A glutamate lies beside a leucine and a methionine at one end of this binding site, a charge in otherwise oily company. It belongs to a hydrogenase maturation protease from a Pseudomonadota bacterium, possibly represented here by a single domain.

Target sequence: MSKTIIIGLGNPVLSDDALGIKAATILRQRLLSDQRIEVIEAYTGGLNLMELMEGYDRAIVVDAVTTGCHQPGTLVELSLNDLLASRNTTSSHDASLVVALETGRMLGLKLPTAISFFGIETLETGDFGEELSAPVRHALPLLVAEIMTILNREVTA

Starting minibinder: HRRRSERKERRKEMVMERLEENFDFGLDLIEQNFHDDHDDHDDHDDHDDDSDDEENEAQFNELKREFEQAFMRLYRWAMRRLDEQ

The predicted pose of the binder on its target:
Amino acid sequence: MSKTIIIGLGNPVLSDDALGIKAATILRQRLLSDQRIEVIEAYTGGLNLMELMEGYDRAIVVDAVTTGCHQPGTLVELSLNDLLASRNTTSSHDASLVVALETGRMLGLKLPTAISFFGIETLETGDFGEELSAPVRHALPLLVAEIMTILNREVTA
Amino acid sequence: HRRRSERKERRKEMVMERLEENFDFGLDLIEQNFHDDHDDHDDHDDHDDDSDDEENEAQFNELKREFEQAFMRLYRWAMRRLDEQ
């Protein structure tokens, strides 16, 4: 049986940066009975994300994205390969995560072979607040539904 | 017992060498993403503003410093894990 970890990454006091945390709260409630899936909140990336992923076959990271390529409220899905090929500055710690994953593999950690990033496009702001902006708030249930759909399509090809 | 210690030391040296390669790769990735983003957004001819250059250099140096600090945490974590194995 494959094991999946879902990591809601964010900052709960920075408005749209709380997206991943709020998504994790909803997903945890919907997935309480599924023993193959763990839902975790995280506030830092890099080494911490790599350590949280150890022992899982699949990881899904949920975070706000600021690619500038979409209207706020647009759902975005990226793979690790997409991030490596990306020329965006929105993930200032991508290099740290990539290096941490490679280091963990060298040390024999069991790390996921499938890592996906899901998010909602937000504006690049530092606004304080616990509430999501309207476009992001309206998109949150759609993001949750998309992730639930992907989890139900677990098929060995 | 001496053979186990020698194998552990050699493994540490191999991991250190690969970590140095990964460090260089991470710095290259930061440089590529930083330059590409600023080139794409700086399409217009803003050819004489030294204050923009100083701000860009400071941002770049801060990103490098943050990566270096994160890498040092990863390095210490890796060495501790090797000692425990």

All structures here are predicted, and every binding outcome is computed from them rather than measured.

The binder has 85 residues and meets the target with two helices. Its Trp77 hydrogen-bonds to that glutamate, target Glu51, and rests against target Leu47, Met50, Leu107 and Leu109. Each mutant is built on and compared with the reference, the best design so far.

## Positions 22 and 81

Q: What happens with phenylalanine in place of Asn22 and lysine in place of Arg81?

A: The pair is predicted to be helpful and becomes the reference. In helix 1, Asn22 meets only target Val99, whereas the ring also reaches Glu102, Thr103 and Met106. Position 81 merely grazes the target either way. Binder Phe25 gains target Leu84, and binder Asn33 hydrogen-bonds to the target's Thr89 backbone. Broader nonpolar contact may explain the gain, though neither edit is isolated.

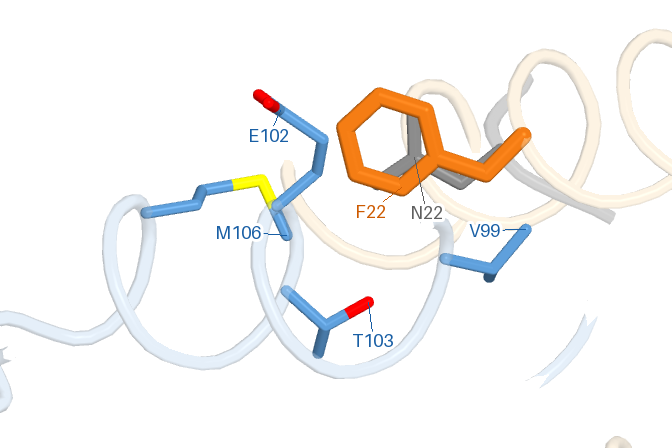
Phenylalanine in place of Asn22, with the old side chain gray, the new orange, and target Val99, Glu102, Thr103 and Met106 blue. Dashes in these pictures mark polar contacts in a single prediction; the text goes by what most predictions agree on, which may be fewer bonds.

## Positions 66 and 82

Q: How does helix 2 take leucine in place of Glu66 and tyrosine in place of Leu82?

A: This mutant is expected to be a far weaker binder, with no reliable placement on the target. Leucine cannot make Glu66's hydrogen bond to target Ser92, and tyrosine may be too bulky where Leu82 meets target Leu107. Either could be responsible.

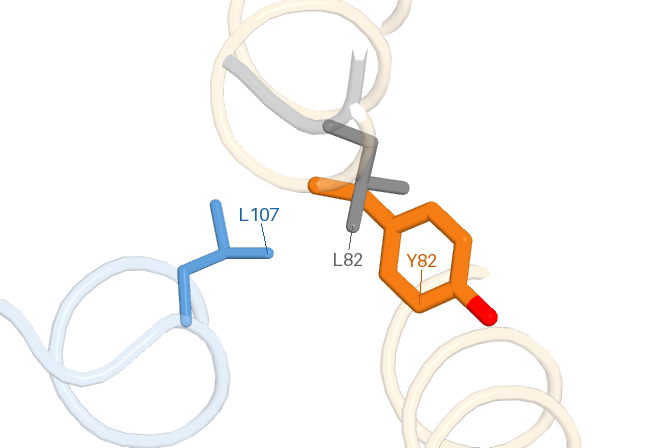
Tyrosine in place of Leu82, beside target Leu107.

## Positions 15 and 66

Q: What about leucine in place of Val15 and arginine in place of Glu66?

A: The prediction is very harmful, and the binding arrangement becomes uncertain. Leucine adds bulk where Val15 lies against target Met106 and Leu107, while arginine replaces target Ser92's hydrogen-bond acceptor with a donor.

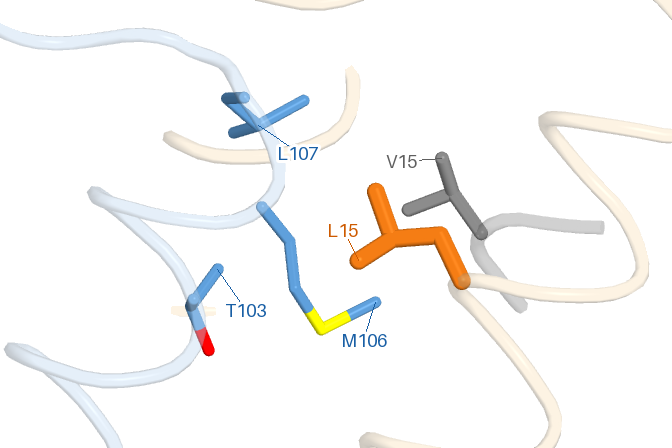
Leucine in place of Val15, near target Thr103, Met106 and Leu107.

## Positions 22 and 25

Q: How does helix 1 fare with arginine in place of Phe22 and tyrosine in place of Phe25?

A: Expect a much weaker binder, which the model cannot dock convincingly. The original rings cover the target's Val99-to-Met106 patch and its Leu84, respectively. A charge and a hydroxyl may both be costly to bury there.

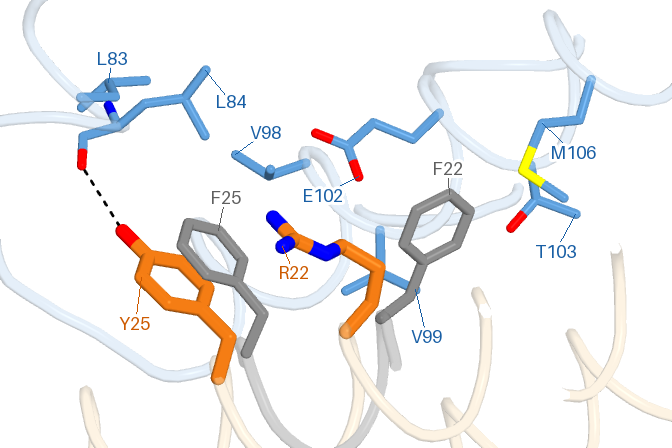
Arginine in place of Phe22 and tyrosine in place of Phe25, near target Leu84, Val98, Val99 and Met106.

## Position 36

Q: What does valine in place of Asp36 do?

A: It is predicted to be harmless, but is not kept. Asp36 forms a salt bridge with target Arg87 in the starting design, yet has no lasting partner in the reference, and neither does valine. New contacts from binder Leu29 to target Leu84 and binder Leu63 to target Ser92 bring no clear benefit.

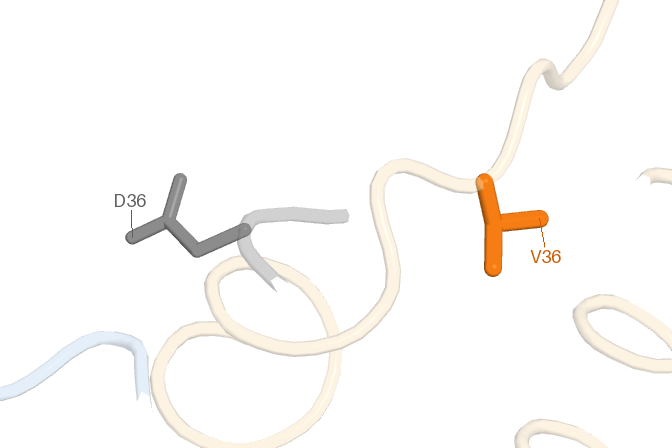
Valine in place of Asp36, with the old binder overlaid on the new pose and no target residue close enough to draw.

## Positions 25 and 66

Q: Suppose the binder has leucine in place of Phe25 and lysine in place of Glu66?

A: Predicted binding is far weaker. Leucine loses the ring's contact with target Leu84, lysine only brushes target Ser92, and binder Leu19 lets go of target Met106. All three replacements of Glu66 accompany large losses, suggesting that its hydrogen bond matters, although each comes with another edit.

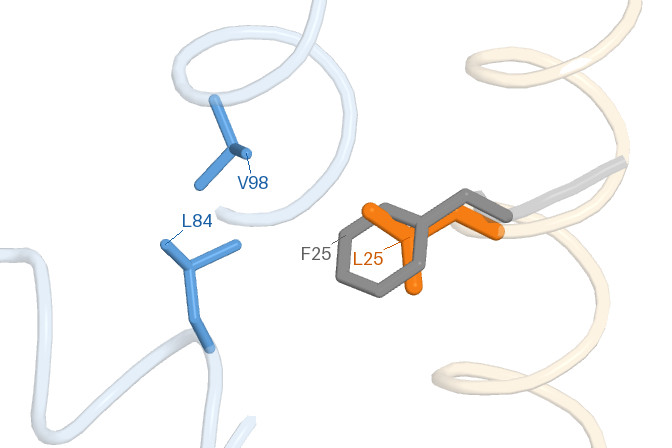
Leucine in place of Phe25, near target Leu84 and Val98.

## Positions 11 and 71

Q: What follows from tyrosine in place of Arg11 and glutamine in place of Phe71?

A: Together they are predicted to be very harmful, leaving no trustworthy model of the complex. Arg11 has no regular target partner, while Phe71 in helix 2 covers target Val99. Trading that ring for a polar amide is the likelier cause.

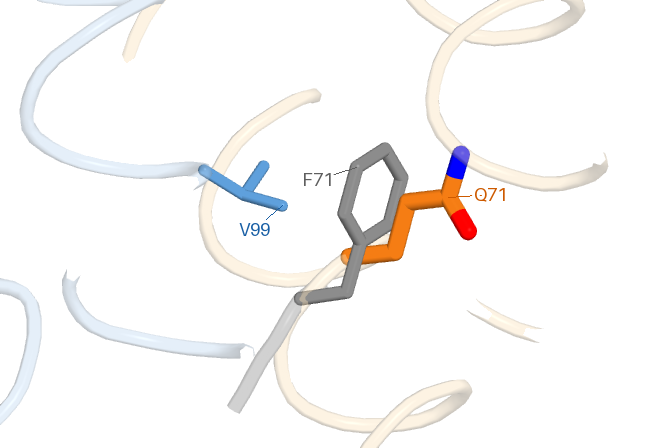
Glutamine in place of Phe71 near target Val99, with the mutant laid onto the reference pose.

## Positions 32 and 82

Q: And serine in place of Gln32, with isoleucine in place of Leu82?

A: A weaker binder is expected. Serine skims target Arg87, where glutamine has no consistent contact, and isoleucine still meets target Leu107. Elsewhere, binder Leu19 loses target Met106 and binder Asn33 loses its bond to target Thr89. The edited positions' own contacts do not explain the decline.

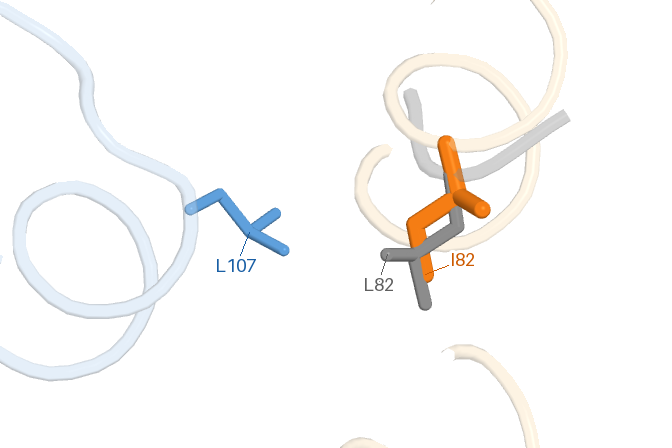
Isoleucine in place of Leu82, beside target Leu107.

## Position 26

Q: What is the effect of aspartate in place of Gly26?

A: It is predicted to be harmful. Glycine lies just within reach of target Ala95 and Val99, and aspartate grazes only Val99. Along helix 1, Val15 loses target Leu107, while Leu19 and Phe22 lose target Met106. A charged side chain in this nonpolar spot may nudge the helix away.

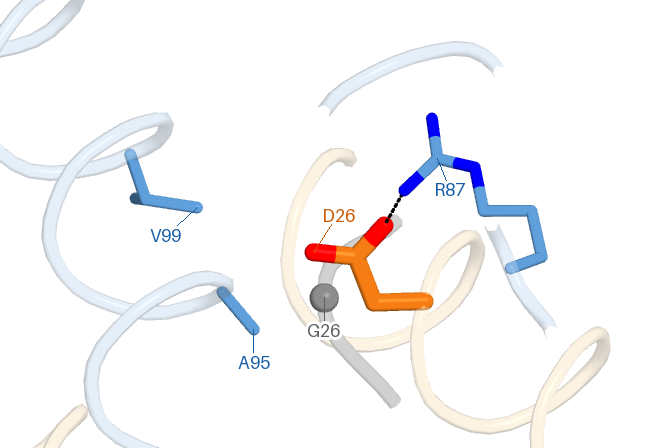
Aspartate in place of Gly26, near target Arg87, Ala95 and Val99.

## Position 70

Q: How does aspartate in place of Ala70 turn out?

A: This mutant is expected to be a stronger binder and takes over as the reference. From helix 2, alanine hardly reaches target Ser96, but aspartate rests against it and forms a hydrogen bond. A serine hydroxyl suits a carboxylate, which probably explains the gain. Binder Leu29 also picks up target Leu84, while binder Asn33 loses its bond to target Thr89.

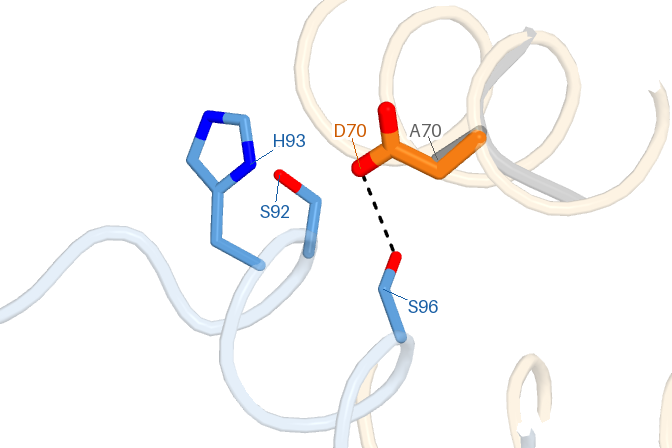
Aspartate in place of Ala70, near target Ser92, His93 and Ser96.

## Position 59

Q: What comes of lysine in place of Gln59?

A: The edit is predicted to be harmless, and the reference stands. Glutamine has no stable target contact, and lysine only just reaches target Glu124, apparently too loosely for the opposite charges to help.

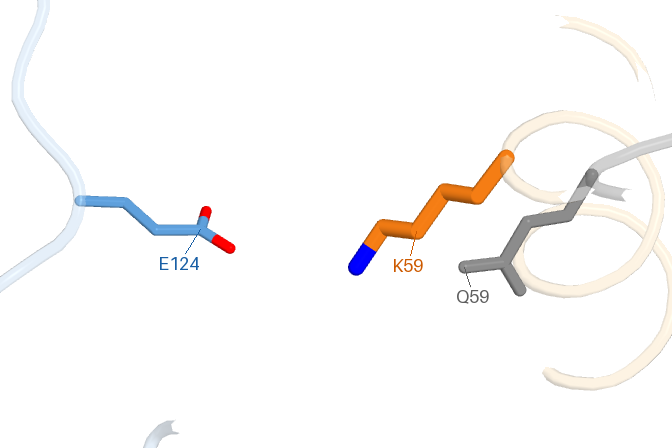
Lysine in place of Gln59, near target Glu124.

## Positions 18 and 74

Q: What happens with glutamate in place of Arg18 and lysine in place of Leu74?

A: Binding is predicted to be much weaker, with no dependable pose. Arg18 leans on target Met106, and Leu74 in helix 2 nestles among target Val99, Ala100 and Thr103. Lysine would bury a charge there, though the shorter glutamate could also cost contact.

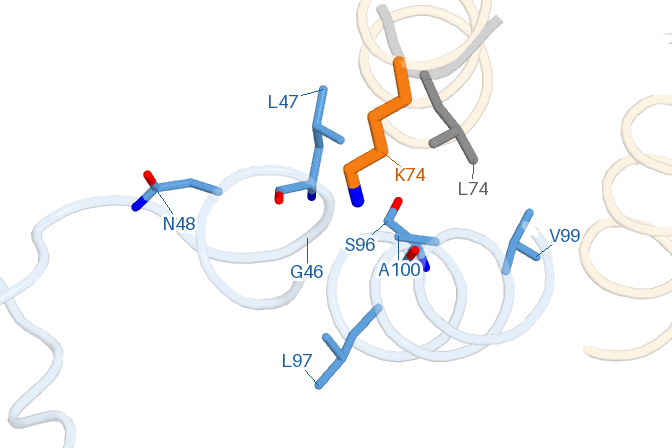
Lysine in place of Leu74 near target Leu47, Val99 and Ala100, with the mutant laid onto the reference pose.

## Positions 63 and 74

Q: What about phenylalanine in place of Leu63 and aspartate in place of Leu74?

A: These edits are predicted to be very harmful, and the binder finds no definite position. A ring may crowd target Ser92, which Leu63 touches. Aspartate offers the hollow around target Ala100 less nonpolar surface and a charge.

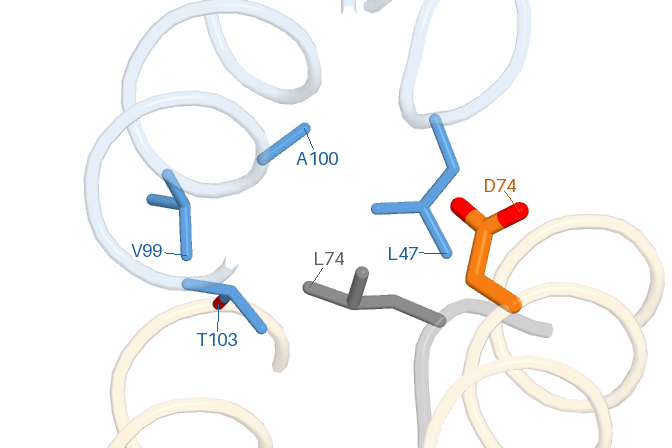
Aspartate in place of Leu74, near target Leu47, Val99, Ala100 and Thr103.

## Positions 70 and 74

Q: How do phenylalanine in place of Asp70 and arginine in place of Leu74 fare?

A: A far weaker binder is expected, again without credible docking. Phenylalanine cannot hydrogen-bond to target Ser96, and arginine brings charge to leucine's hollow. Either charge sign at position 74 accompanies a large loss, suggesting a need for a nonpolar residue, though no mutant tests this alone.

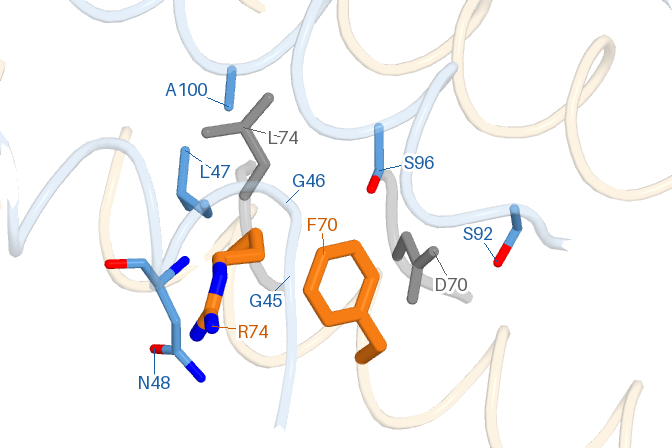
Phenylalanine in place of Asp70 and arginine in place of Leu74, near target Leu47, Ser92, Ser96 and Ala100.

## Position 67

Q: What does glutamine in place of Phe67 do?

A: By itself, it is predicted to be very harmful. The ring spans target Ala95, Ser96 and Val99, while glutamine holds none of them. The binder shifts: its Trp77 gains target Gly104, but its Val15, Leu19 and Phe22 each lose a contact. Phe67 appears to anchor the whole arrangement.

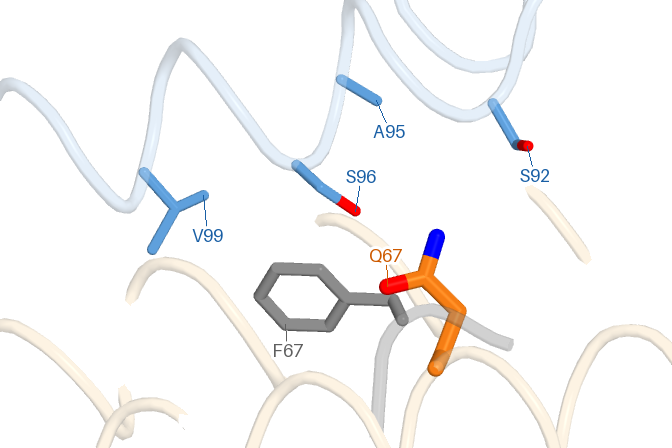
Glutamine in place of Phe67, near target Ser92, Ala95, Ser96 and Val99.

## Position 85

Q: What about threonine in place of Gln85, at the binder's tip?

A: The prediction is harmless, and the edit is set aside. Glutamine's faint contact with target Leu107 disappears, while binder Asn33 regains its bond to target Thr89. This loop residue seems to contribute little.

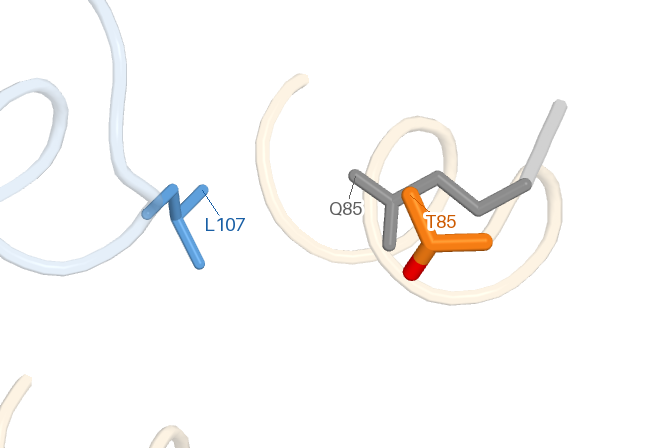
Threonine in place of Gln85, near target Leu107.

## Positions 22 and 59

Q: What results from isoleucine in place of Phe22 and lysine in place of Gln59?

A: The pair is predicted to be helpful, and both edits are kept. Phe22 now meets target Glu102, Thr103 and Met106, whereas isoleucine sits on Val99 and Glu102. Binder Asn33 settles against target Thr89 and Thr90 and bonds to the Thr89 backbone, while binder Leu29 loses target Ala95. Lys59 makes no lasting contact and is neutral alone, so isoleucine probably deserves the credit, perhaps for seating helix 1 better.

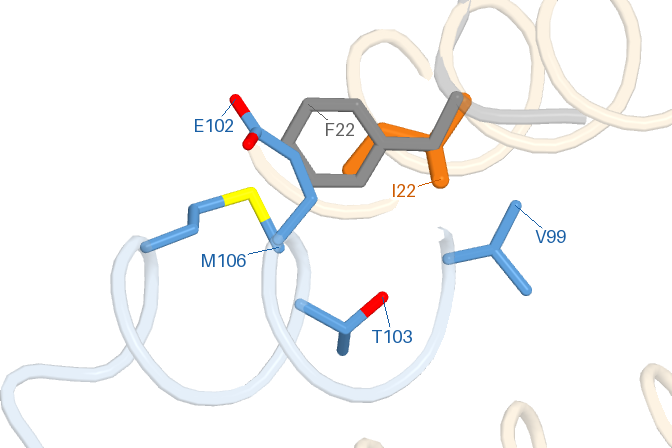
Isoleucine in place of Phe22, near target Val99, Glu102, Thr103 and Met106.

## What the target wants

The best design carries Ile22, Lys59, Asp70 and Lys81. It is expected to be a far stronger binder than the start, and its interface is modelled with confidence.

Final sequence: HRRRSERKERRKEMVMERLEEIFDFGLDLIEQNFHDDHDDHDDHDDHDDDSDDEENEAKFNELKREFEQDFMRLYRWAMRKLDEQ

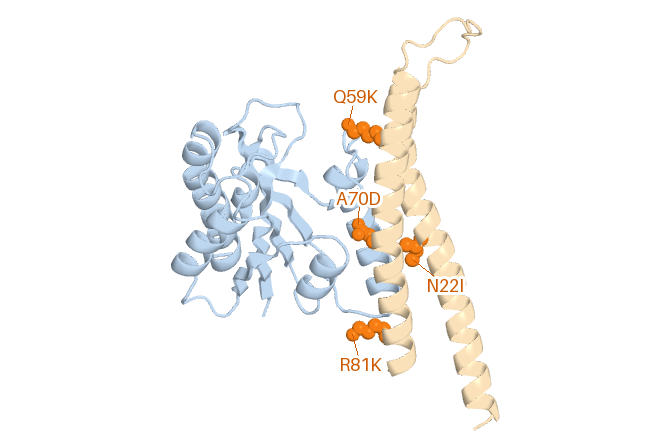
The final complex, with the target pale blue, the binder pale orange and side chains that differ from the start as orange spheres.

The predictions favor a nonpolar center over the target helix that carries Ala95, Val99 and Thr103. Binder Phe67 has the clearest support, with more tentative evidence for Phe71 and Leu74. Binder position 22 suits a hydrophobic side chain, with isoleucine apparently ahead of phenylalanine. Binder Val15, Leu19, Trp77 and Leu82 cover the target's Met106 and Leu107 end, though Leu19 and Trp77 are never edited.

At the polar edge, the predictions favor carboxylates facing serines: binder Asp70 at target Ser96 and, less certainly, binder Glu66 at target Ser92. Binder positions 36, 59 and 85 tolerate the edits tried. They disfavor aspartate at binder position 26, charge at position 74, and polar replacements for the central aromatic rings.